# Reshaping a Minibinder for a Gammaproteobacterial DUF2505 Domain-Containing Protein

The target is a DUF2505 domain-containing protein from Gammaproteobacteria.

Target sequence: MSIEYKFRANIDQVFALLTDAEYLVDRCLELGELSADCTVEDDNDEIVITLSREVERNLPSFLARLFDSRQKIEMIERWKDKGNIRHGSYVLKVEGQPIVLEAEMHLKADGNDSCTYTISHSAKAQMPLIGRRVESFIVSQTESGARAELDHLAAALA

Starting minibinder sequence: DEDLDEEMEEILEDFIDDVEEVLSEARSSSSSSSSRAEIEEKLLDALDDFMQRVAAVAERSGGGGAGFFDFLFFDVFLFFNRAVPQVFRQ

Predicted structure:
Amino acid sequence: MSIEYKFRANIDQVFALLTDAEYLVDRCLELGELSADCTVEDDNDEIVITLSREVERNLPSFLARLFDSRQKIEMIERWKDKGNIRHGSYVLKVEGQPIVLEAEMHLKADGNDSCTYTISHSAKAQMPLIGRRVESFIVSQTESGARAELDHLAAALA
Amino acid sequence: DEDLDEEMEEILEDFIDDVEEVLSEARSSSSSSSSRAEIEEKLLDALDDFMQRVAAVAERSGGGGAGFFDFLFFDVFLFFNRAVPQVFRQ
Repeated sequence: MSIEYKFRANIDQVFALLTDAEYLVDRCLELGELSADCTVEDDNDEIVITLSREVERNLPSFLARLFDSRQKIEMIERWKDKGNIRHGSYVLKVEGQPIVLEAEMHLKADGNDSCTYTISHSAKAQMPLIGRRVESFIVSQTESGARAELDHLAAALA
Repeated sequence: DEDLDEEMEEILEDFIDDVEEVLSEARSSSSSSSSRAEIEEKLLDALDDFMQRVAAVAERSGGGGAGFFDFLFFDVFLFFNRAVPQVFRQ
């Protein structure tokens, strides 16, 4: 499943926020997450982003007896290239769950004042019997969250 | 959001009830080898129904969840994954 998002901003402006540790933490908190910690570093012509975050969930009472309402999430994101087409990917792990979310991304300039971001997700679930269904479901549920984050970035540039 | 939380809670409770009903049936008929394939099919049907109902809620709420992910689903899947193997180890 692939999501396409058009920014009315220069690719360098968009990329600067996408790779800014302070912005990424601020976005997490502004979207309602409990905490976030981010580092961004160059690693042999790659930008490597490590983002650790914690969210609060409103669990119904029967799940609250079995599971903690707080969930930790770890992501490593990598970006290559600095020209008119930039390639990214990430791996996101949900702590305590046998689930990994992966993504592939492109950021492409559409001239000097706009660019297009694309992202496609895949999931890996190490669950007997239900793994394929879980993987498909998780991917189907990624669009709204991804758009909310991209909307936030677009607003930050306006 | 309170209305969405209530609908999601109902969907989750229905799913858990369906799974528990199937697992209870499996314990009662523990003698039949053909019942394993039938039990697995019923569990998958319950899961499919759950996922379809959740997806419908998400679509109606216009891209609905707060934040990047609705992480509630992971606990439901983990509950399912823990409960099912116990039946087949009896």

Every structure and every binding outcome described here was computed by a model, and none was measured in the laboratory.

## 1. E9F + Q52E + F77L

The first design made three swaps in the starting binder: E9F in helix 1, Q52E in helix 2 and F77L in helix 3. Together they came out behind in the prediction, so the starting binder remained the reference. In that reference, E9 and Q52 had no steady contact with the target, while F77 packed against target residues M127, V134 and F137. The model did not settle on a trustworthy placement for the triple variant, so its new contacts cannot be read. Leucine is smaller than phenylalanine and lacks its ring, which may have cost some packing, but the result belongs to all three swaps together.

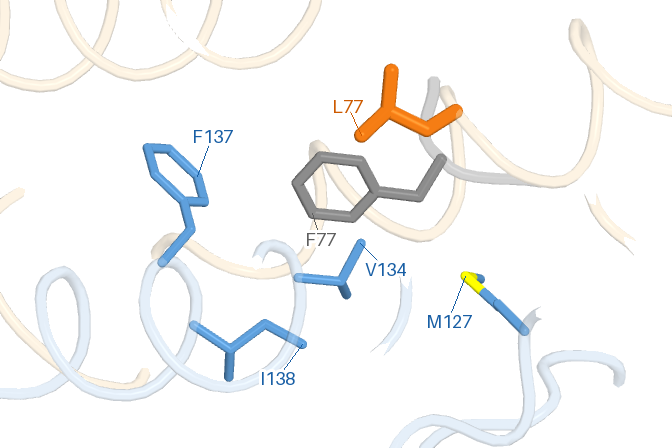
F77L laid onto the earlier design's pose, near target residues M127, V134, F137 and I138, with the old side chain in gray, the new one in orange and the target's residues in blue. Dashes in these pictures mark polar contacts in a single prediction; the discussion ignores those that don't recur across predictions.

## 2. E40L + M51I

Two helix 2 positions changed next: E40L and M51I. The pair was predicted to be badly damaging, and neither swap was kept. In the reference, E40 lay against target L129, and M51 packed on target R133 and F137. No dependable pose emerged for the variant, so the contacts do not explain the large drop. Both new side chains are hydrophobic, as is much of the surface they face, so greasiness alone was evidently not enough. The design does not show which swap did the harm.

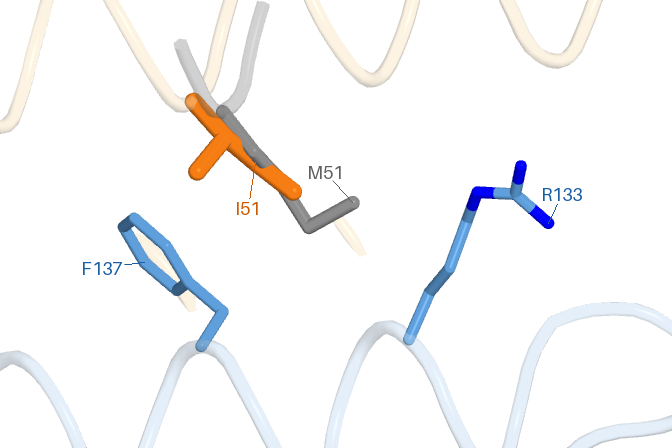
M51I in helix 2, with target residues R133 and F137.

## 3. E9F + E13R

This design paired E9F with E13R, both in helix 1. It came out ahead in the prediction, and both swaps were carried into a new reference. Residue 9 had made no steady contact as glutamate; as phenylalanine it packed on target N58 and P60. Residue 13 stayed against target F62 after changing from glutamate to arginine. A plausible reading is that the aromatic ring at position 9 added nonpolar contact beside the proline, but the two swaps were not tested separately here. Binder F69 also shifted, gaining target V55 and I73 while losing L101.

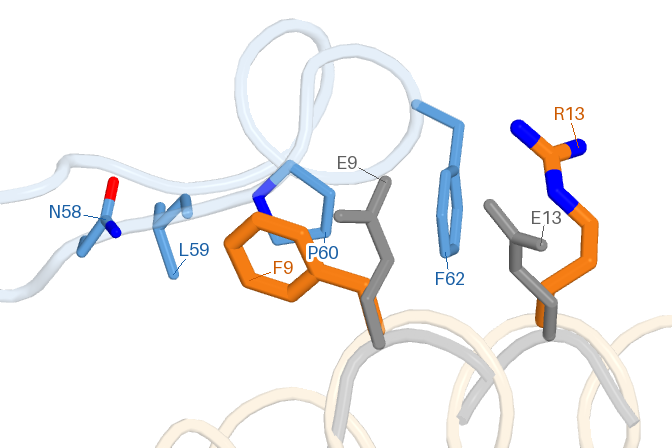
E9F and E13R in helix 1, with target residues N58, L59, P60 and F62.

## 4. V54I + D75Y

V54I in helix 2 was combined with D75Y in helix 3. Predicted binding was weaker, and the reference stood. V54 had packed on target F137, while D75 had formed a salt bridge with target R57 and packed on target F67. The variant's pose was too uncertain to show what replaced these contacts. Tyrosine has no negative charge with which to keep the salt bridge, so its loss may have contributed, although V54I cannot be excluded as a cause.

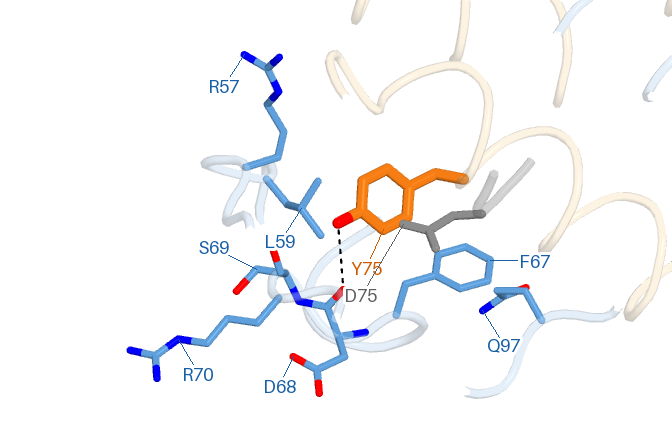
D75Y in helix 3, with target residues L59, F67, D68, S69, R70, Q97 and R57.

## 5. F74A

A single swap, F74A, altered the middle of helix 3. It was predicted to be severely damaging and was not kept. F74 had packed on target V94, Q97, I99 and I138, a mostly hydrophobic group. Alanine's side chain is a lone methyl group, so it probably left much of that surface uncovered. The model could not place the variant with confidence, so this reading rests on the contacts of the reference.

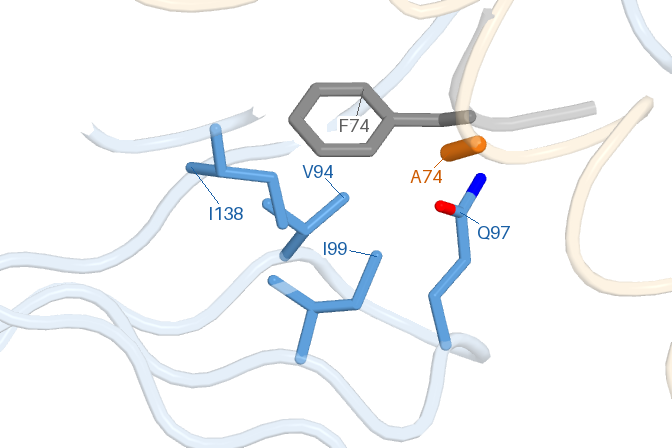
F74A in helix 3, with target residues V94, Q97, I99 and I138.

## 6. F9M

The helix 1 phenylalanine at position 9 was exchanged for methionine. F9M was expected to reduce affinity, so F9 stayed in the reference. Methionine kept the contact with target P60 but lost the one with target N58. Both side chains are hydrophobic, but only phenylalanine is aromatic, and that difference may matter beside the proline. Binder F69 also lost its contacts with target V55, I73 and L92, so the effect was not confined to position 9.

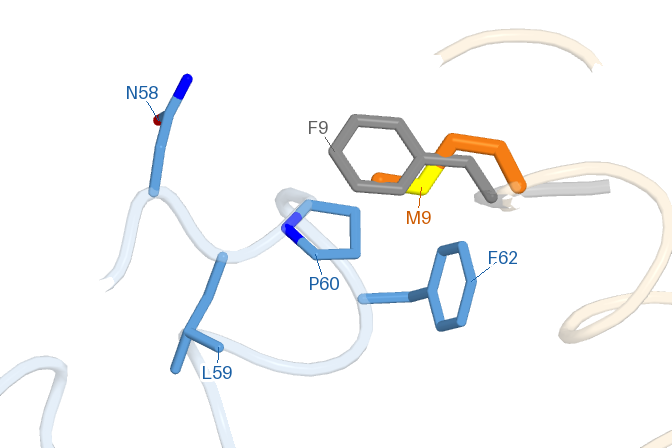
F9M in helix 1, with target residues N58, L59, P60 and F62.

## 7. F74D

Position 74 changed again, this time from phenylalanine to aspartate. Predicted binding was far weaker, and F74 was retained. The reference side chain still packed on target V94, Q97, I99 and I138. Aspartate is smaller and negatively charged, a poor match for the three hydrophobic residues in that group. The variant's own pose was not reliable enough to reveal any substitute contacts.

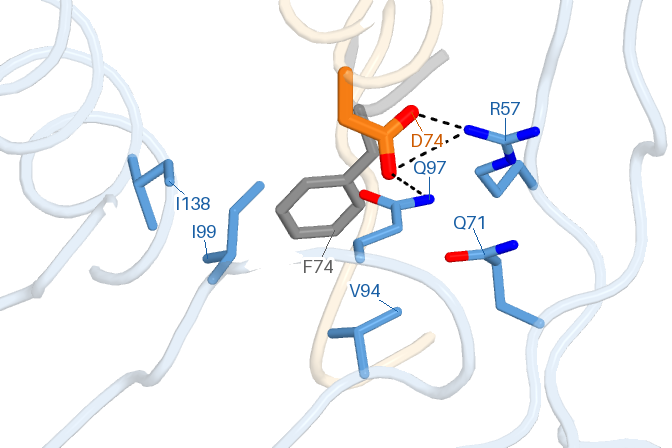
F74D in helix 3, with target residues R57, Q71, V94, Q97, I99 and I138.

## 8. I16F

In helix 1, I16F replaced a branched side chain with an aromatic one. The swap was predicted to be tolerated, with essentially no change, and the reference kept I16. Isoleucine had packed on target F62; phenylalanine held that contact and added target L63 and F67. Elsewhere, binder L47 lost target R133 and F69 lost target V55 and I73. Those losses may have offset the local gains.

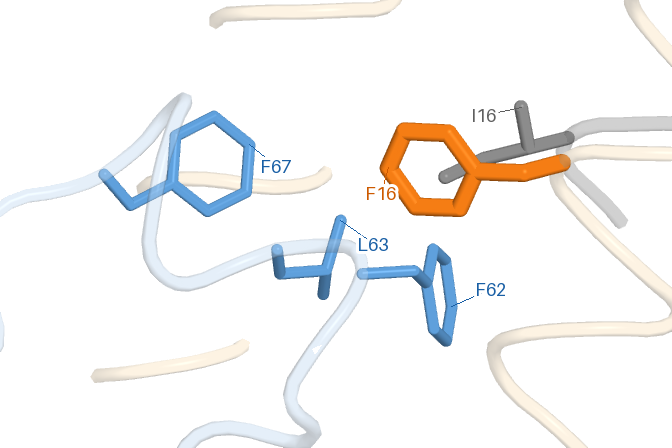
I16F in helix 1, with target residues F62, L63 and F67.

## 9. E20Q + F71Y + F80Y

Three swaps arrived together: E20Q in helix 1, with F71Y and F80Y in helix 3. The design was predicted to be advantageous, and all three entered the reference. Q20 came only marginally near target R65. The larger change was at position 71, where phenylalanine had made little contact with target R57. Tyrosine hydrogen-bonded to target R53 and packed on target I73 and V94, while its backbone hydrogen-bonded to target Q71. Y80 kept the packing on target I130. Tyrosine's hydroxyl adds polarity to an aromatic ring, which may suit the mixed surface around position 71, but the gain cannot be assigned to one swap.

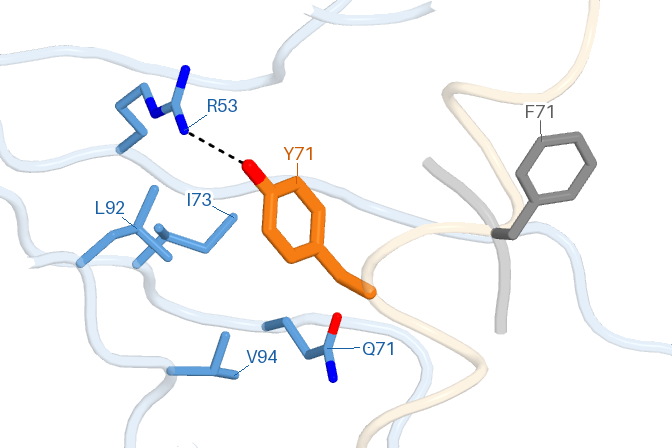
F71Y in helix 3, with target residues R53, Q71, I73, L92 and V94.

## 10. L78G

L78G replaced a leucine in helix 3 with glycine, which has no side chain beyond a hydrogen. This design came out ahead in the prediction, and G78 joined the reference. Leucine had packed on target Q97 and P98; glycine made only slight contact with those residues and target M127. Losing packing would not ordinarily suggest an improvement, so the contacts do not explain this one. Relief of crowding is possible, but it was not shown.

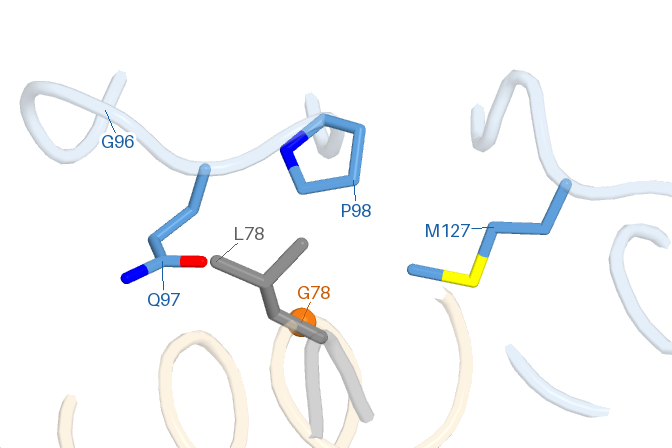
L78G in helix 3, with target residues G96, Q97, P98 and M127.

## 11. F77L

F77L returned, now alone and in the updated binder. Predicted binding was about the same, and F77 remained in the reference. Phenylalanine had packed on target I99, M127, V134, F137 and I138; leucine kept all of these except M127. Since both side chains are hydrophobic, leucine may have preserved enough nonpolar contact. The poor showing of the first design therefore need not have come from F77L, although the surrounding sequence had also changed.

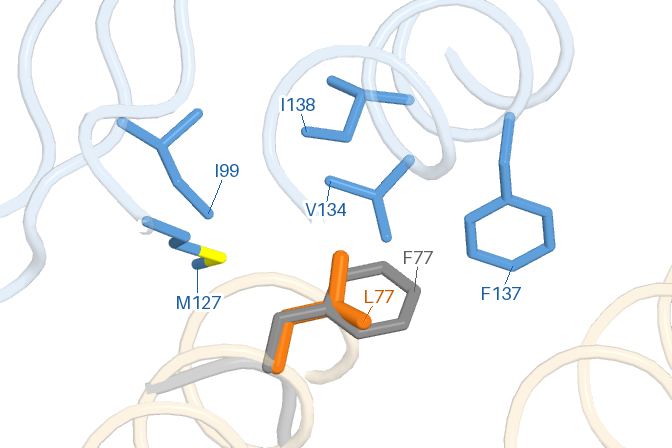
F77L in helix 3, with target residues I99, M127, V134, F137 and I138.

## 12. F50H

At position 50 in helix 2, phenylalanine gave way to histidine. F50H was predicted to be highly damaging, and the swap was dropped. F50 had only grazed target F137, and H50 made no steady contact at all. The binder's predicted pose also shifted, with M51 losing target V134 and F68 losing target R57. Histidine is more polar than phenylalanine and may fit this setting less well, but so slight a direct contact does not account for so large a loss.

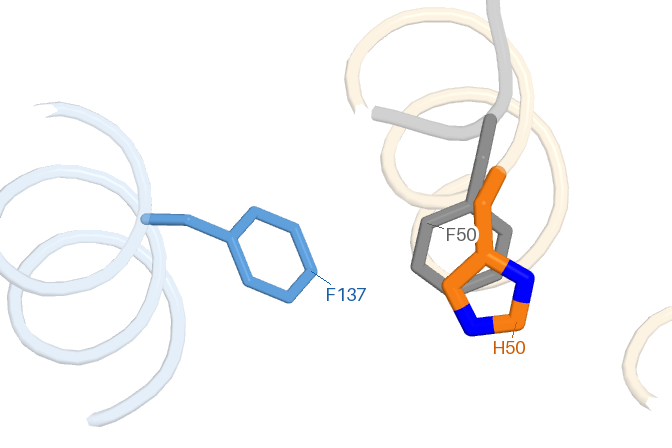
F50H in helix 2, with target residue F137.

## 13. V76F

V76F put a larger, aromatic side chain into helix 3. The computed result was far worse, so V76 stayed. Valine had packed on target F67; phenylalanine kept that contact and added target L63. Even so, binder L12 lost target F62, M51 lost target V134 and F68 lost target R57. The added bulk may have disturbed the surrounding fit, a reminder that a new contact need not improve the whole interface.

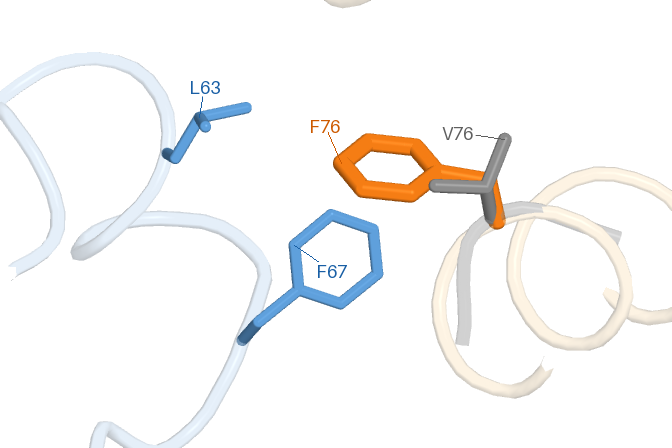
V76F in helix 3, with target residues L63 and F67.

## 14. A58R

A58R placed a long, positively charged side chain in helix 2. It was expected to enhance affinity, and R58 was carried forward. Alanine had made no steady contact, whereas arginine formed a hydrogen bond to target Q141. That new polar interaction offers a reasonable explanation. There were also changes farther away: binder L43 gained packing on target L129, while M51 lost target V134.

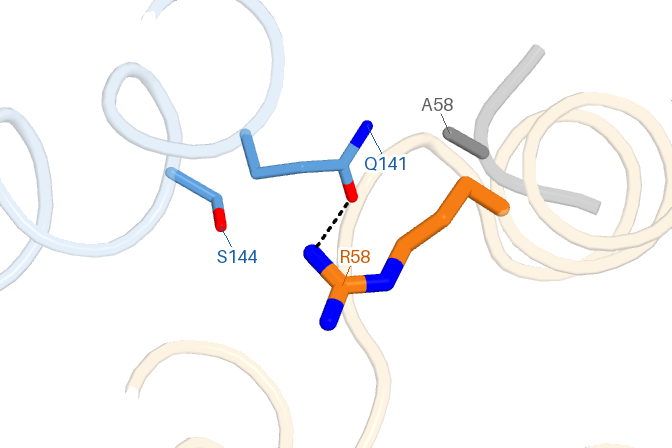
A58R in helix 2, with target residues Q141 and S144.

## 15. M51I + G67P + D70F

This design combined M51I in helix 2 with G67P and D70F in helix 3. Predicted binding was stronger, and all three swaps passed into the reference. I51 kept its packing on target F137, and residue 67 had no steady target contact before or after. D70 had scarcely met target Q141, but F70 packed on target L101, I138, Q141 and T142. Exchanging a charged side chain for a large hydrophobic one probably helped at this partly nonpolar site, though the trio does not isolate D70F. M51I, present in an earlier failed pair, was at least compatible with a better design here.

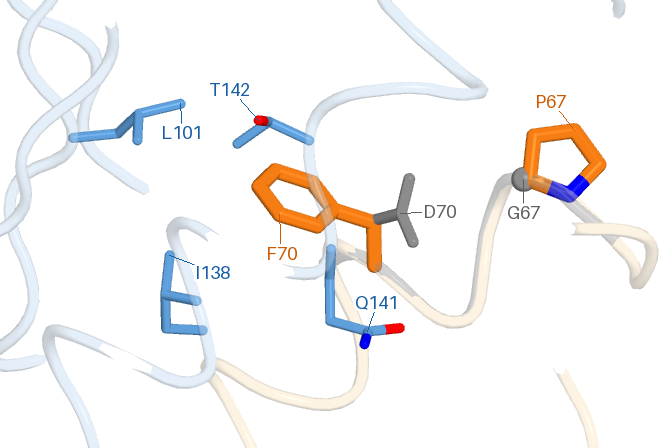
D70F and G67P in helix 3, with target residues L101, I138, Q141 and T142.

## 16. P85R

In the loop after helix 3, P85R exchanged a proline for arginine. The design came out behind in the prediction, and P85 was retained. Proline had no steady target contact; arginine hydrogen-bonded to the backbone of target Q126 and packed on target P128. Meanwhile, binder I16 lost target F67, L72 lost target L59 and D75 lost target Q71. The contacts do not settle why the balance was unfavorable.

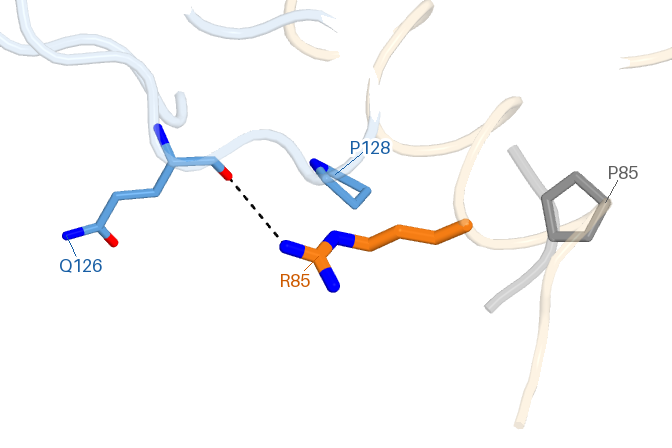
P85R in the loop after helix 3, with target residues Q126 and P128.

## 17. G64A

G64A added a single methyl group in the loop before helix 3. Predicted binding was weaker, and G64 was kept. Neither glycine nor alanine touched the target steadily, so any effect had to be indirect. Binder Y80 and V84 both lost packing on target P128, and I16 lost target F67. Alanine is less flexible than glycine, which may matter in a loop, but the contacts do not establish that cause.

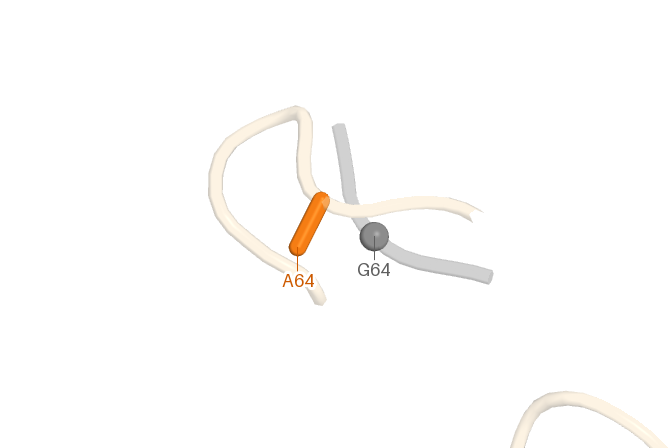
G64A in the loop before helix 3, where no target residue is close enough to be drawn.

## 18. L43M

L43M exchanged one hydrophobic side chain for another in helix 2. It was predicted to be damaging, so L43 remained. Leucine had packed on target L129, but methionine made no steady target contact. Binder E40 also lost target L129, and Y80 lost its hydrogen bond to the backbone of target P128. Since both residues are nonpolar, the lost contact seems a likelier reason than a change in polarity.

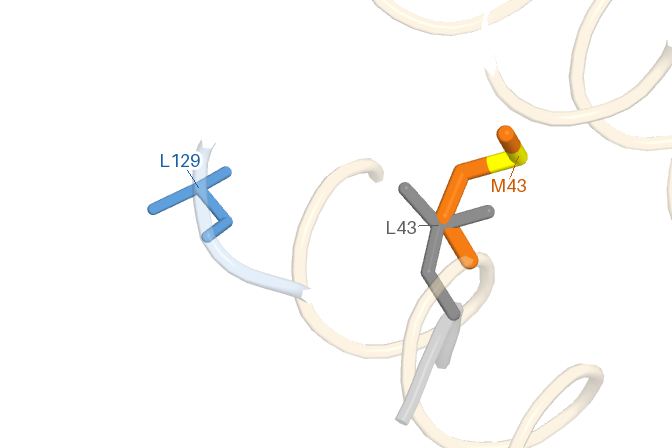
L43M in helix 2, with target residue L129.

## The final design

The overall best was the reference established by M51I + G67P + D70F. It also carried E9F, E13R, E20Q, F71Y, F80Y, L78G and A58R, and its predicted binding was far stronger than that of the starting binder.

Final binder sequence: DEDLDEEMFEILRDFIDDVQEVLSEARSSSSSSSSRAEIEEKLLDALDDFIQRVAAVRERSGGGGAPFFFYLFFDVFGFYNRAVPQVFRQ

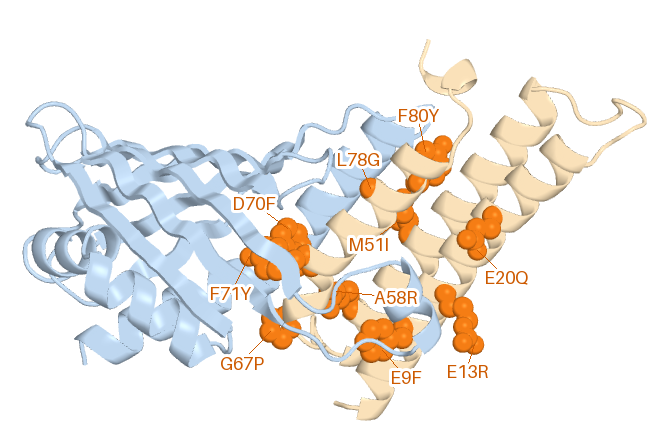
The whole final complex, with the target in pale blue, the binder in pale orange and the side chains that differ from the start shown as orange spheres.

## What this target wants from a binder

The predictions favor a broad hydrophobic interface with polar contacts at selected points. Binder position 74 has the clearest requirement: keep phenylalanine against target V94, Q97, I99 and I138, since alanine and aspartate both fared far worse. At position 77, a large hydrophobic side chain is favored; leucine alone was about as good as phenylalanine. Position 70 appears to suit phenylalanine, though that swap arrived with two others.

In helix 1, phenylalanine is preferred over methionine at position 9, near target P60, while position 16 accepts isoleucine or phenylalanine. In helix 2, leucine is favored at position 43 beside target L129, and phenylalanine at position 50. Isoleucine can serve at position 51, but pairing it with E40L went badly in the starting binder.

Polar groups help where they have partners. Arginine at position 58 can reach target Q141, and tyrosine at position 71 can reach target R53, although the latter's benefit was not isolated. Keeping aspartate at position 75, opposite target R57, is sensible, but its replacement was tested only alongside V54I.

Extra bulk or extra contacts are not reliable goals. Valine is favored over phenylalanine at position 76, and glycine over leucine at position 78. The predictions also favor keeping G64 and P85 in the loops, even though neither touches the target steadily. What to avoid, then, is charge or lost bulk at position 74, and any new contact judged without regard to the rest of the interface.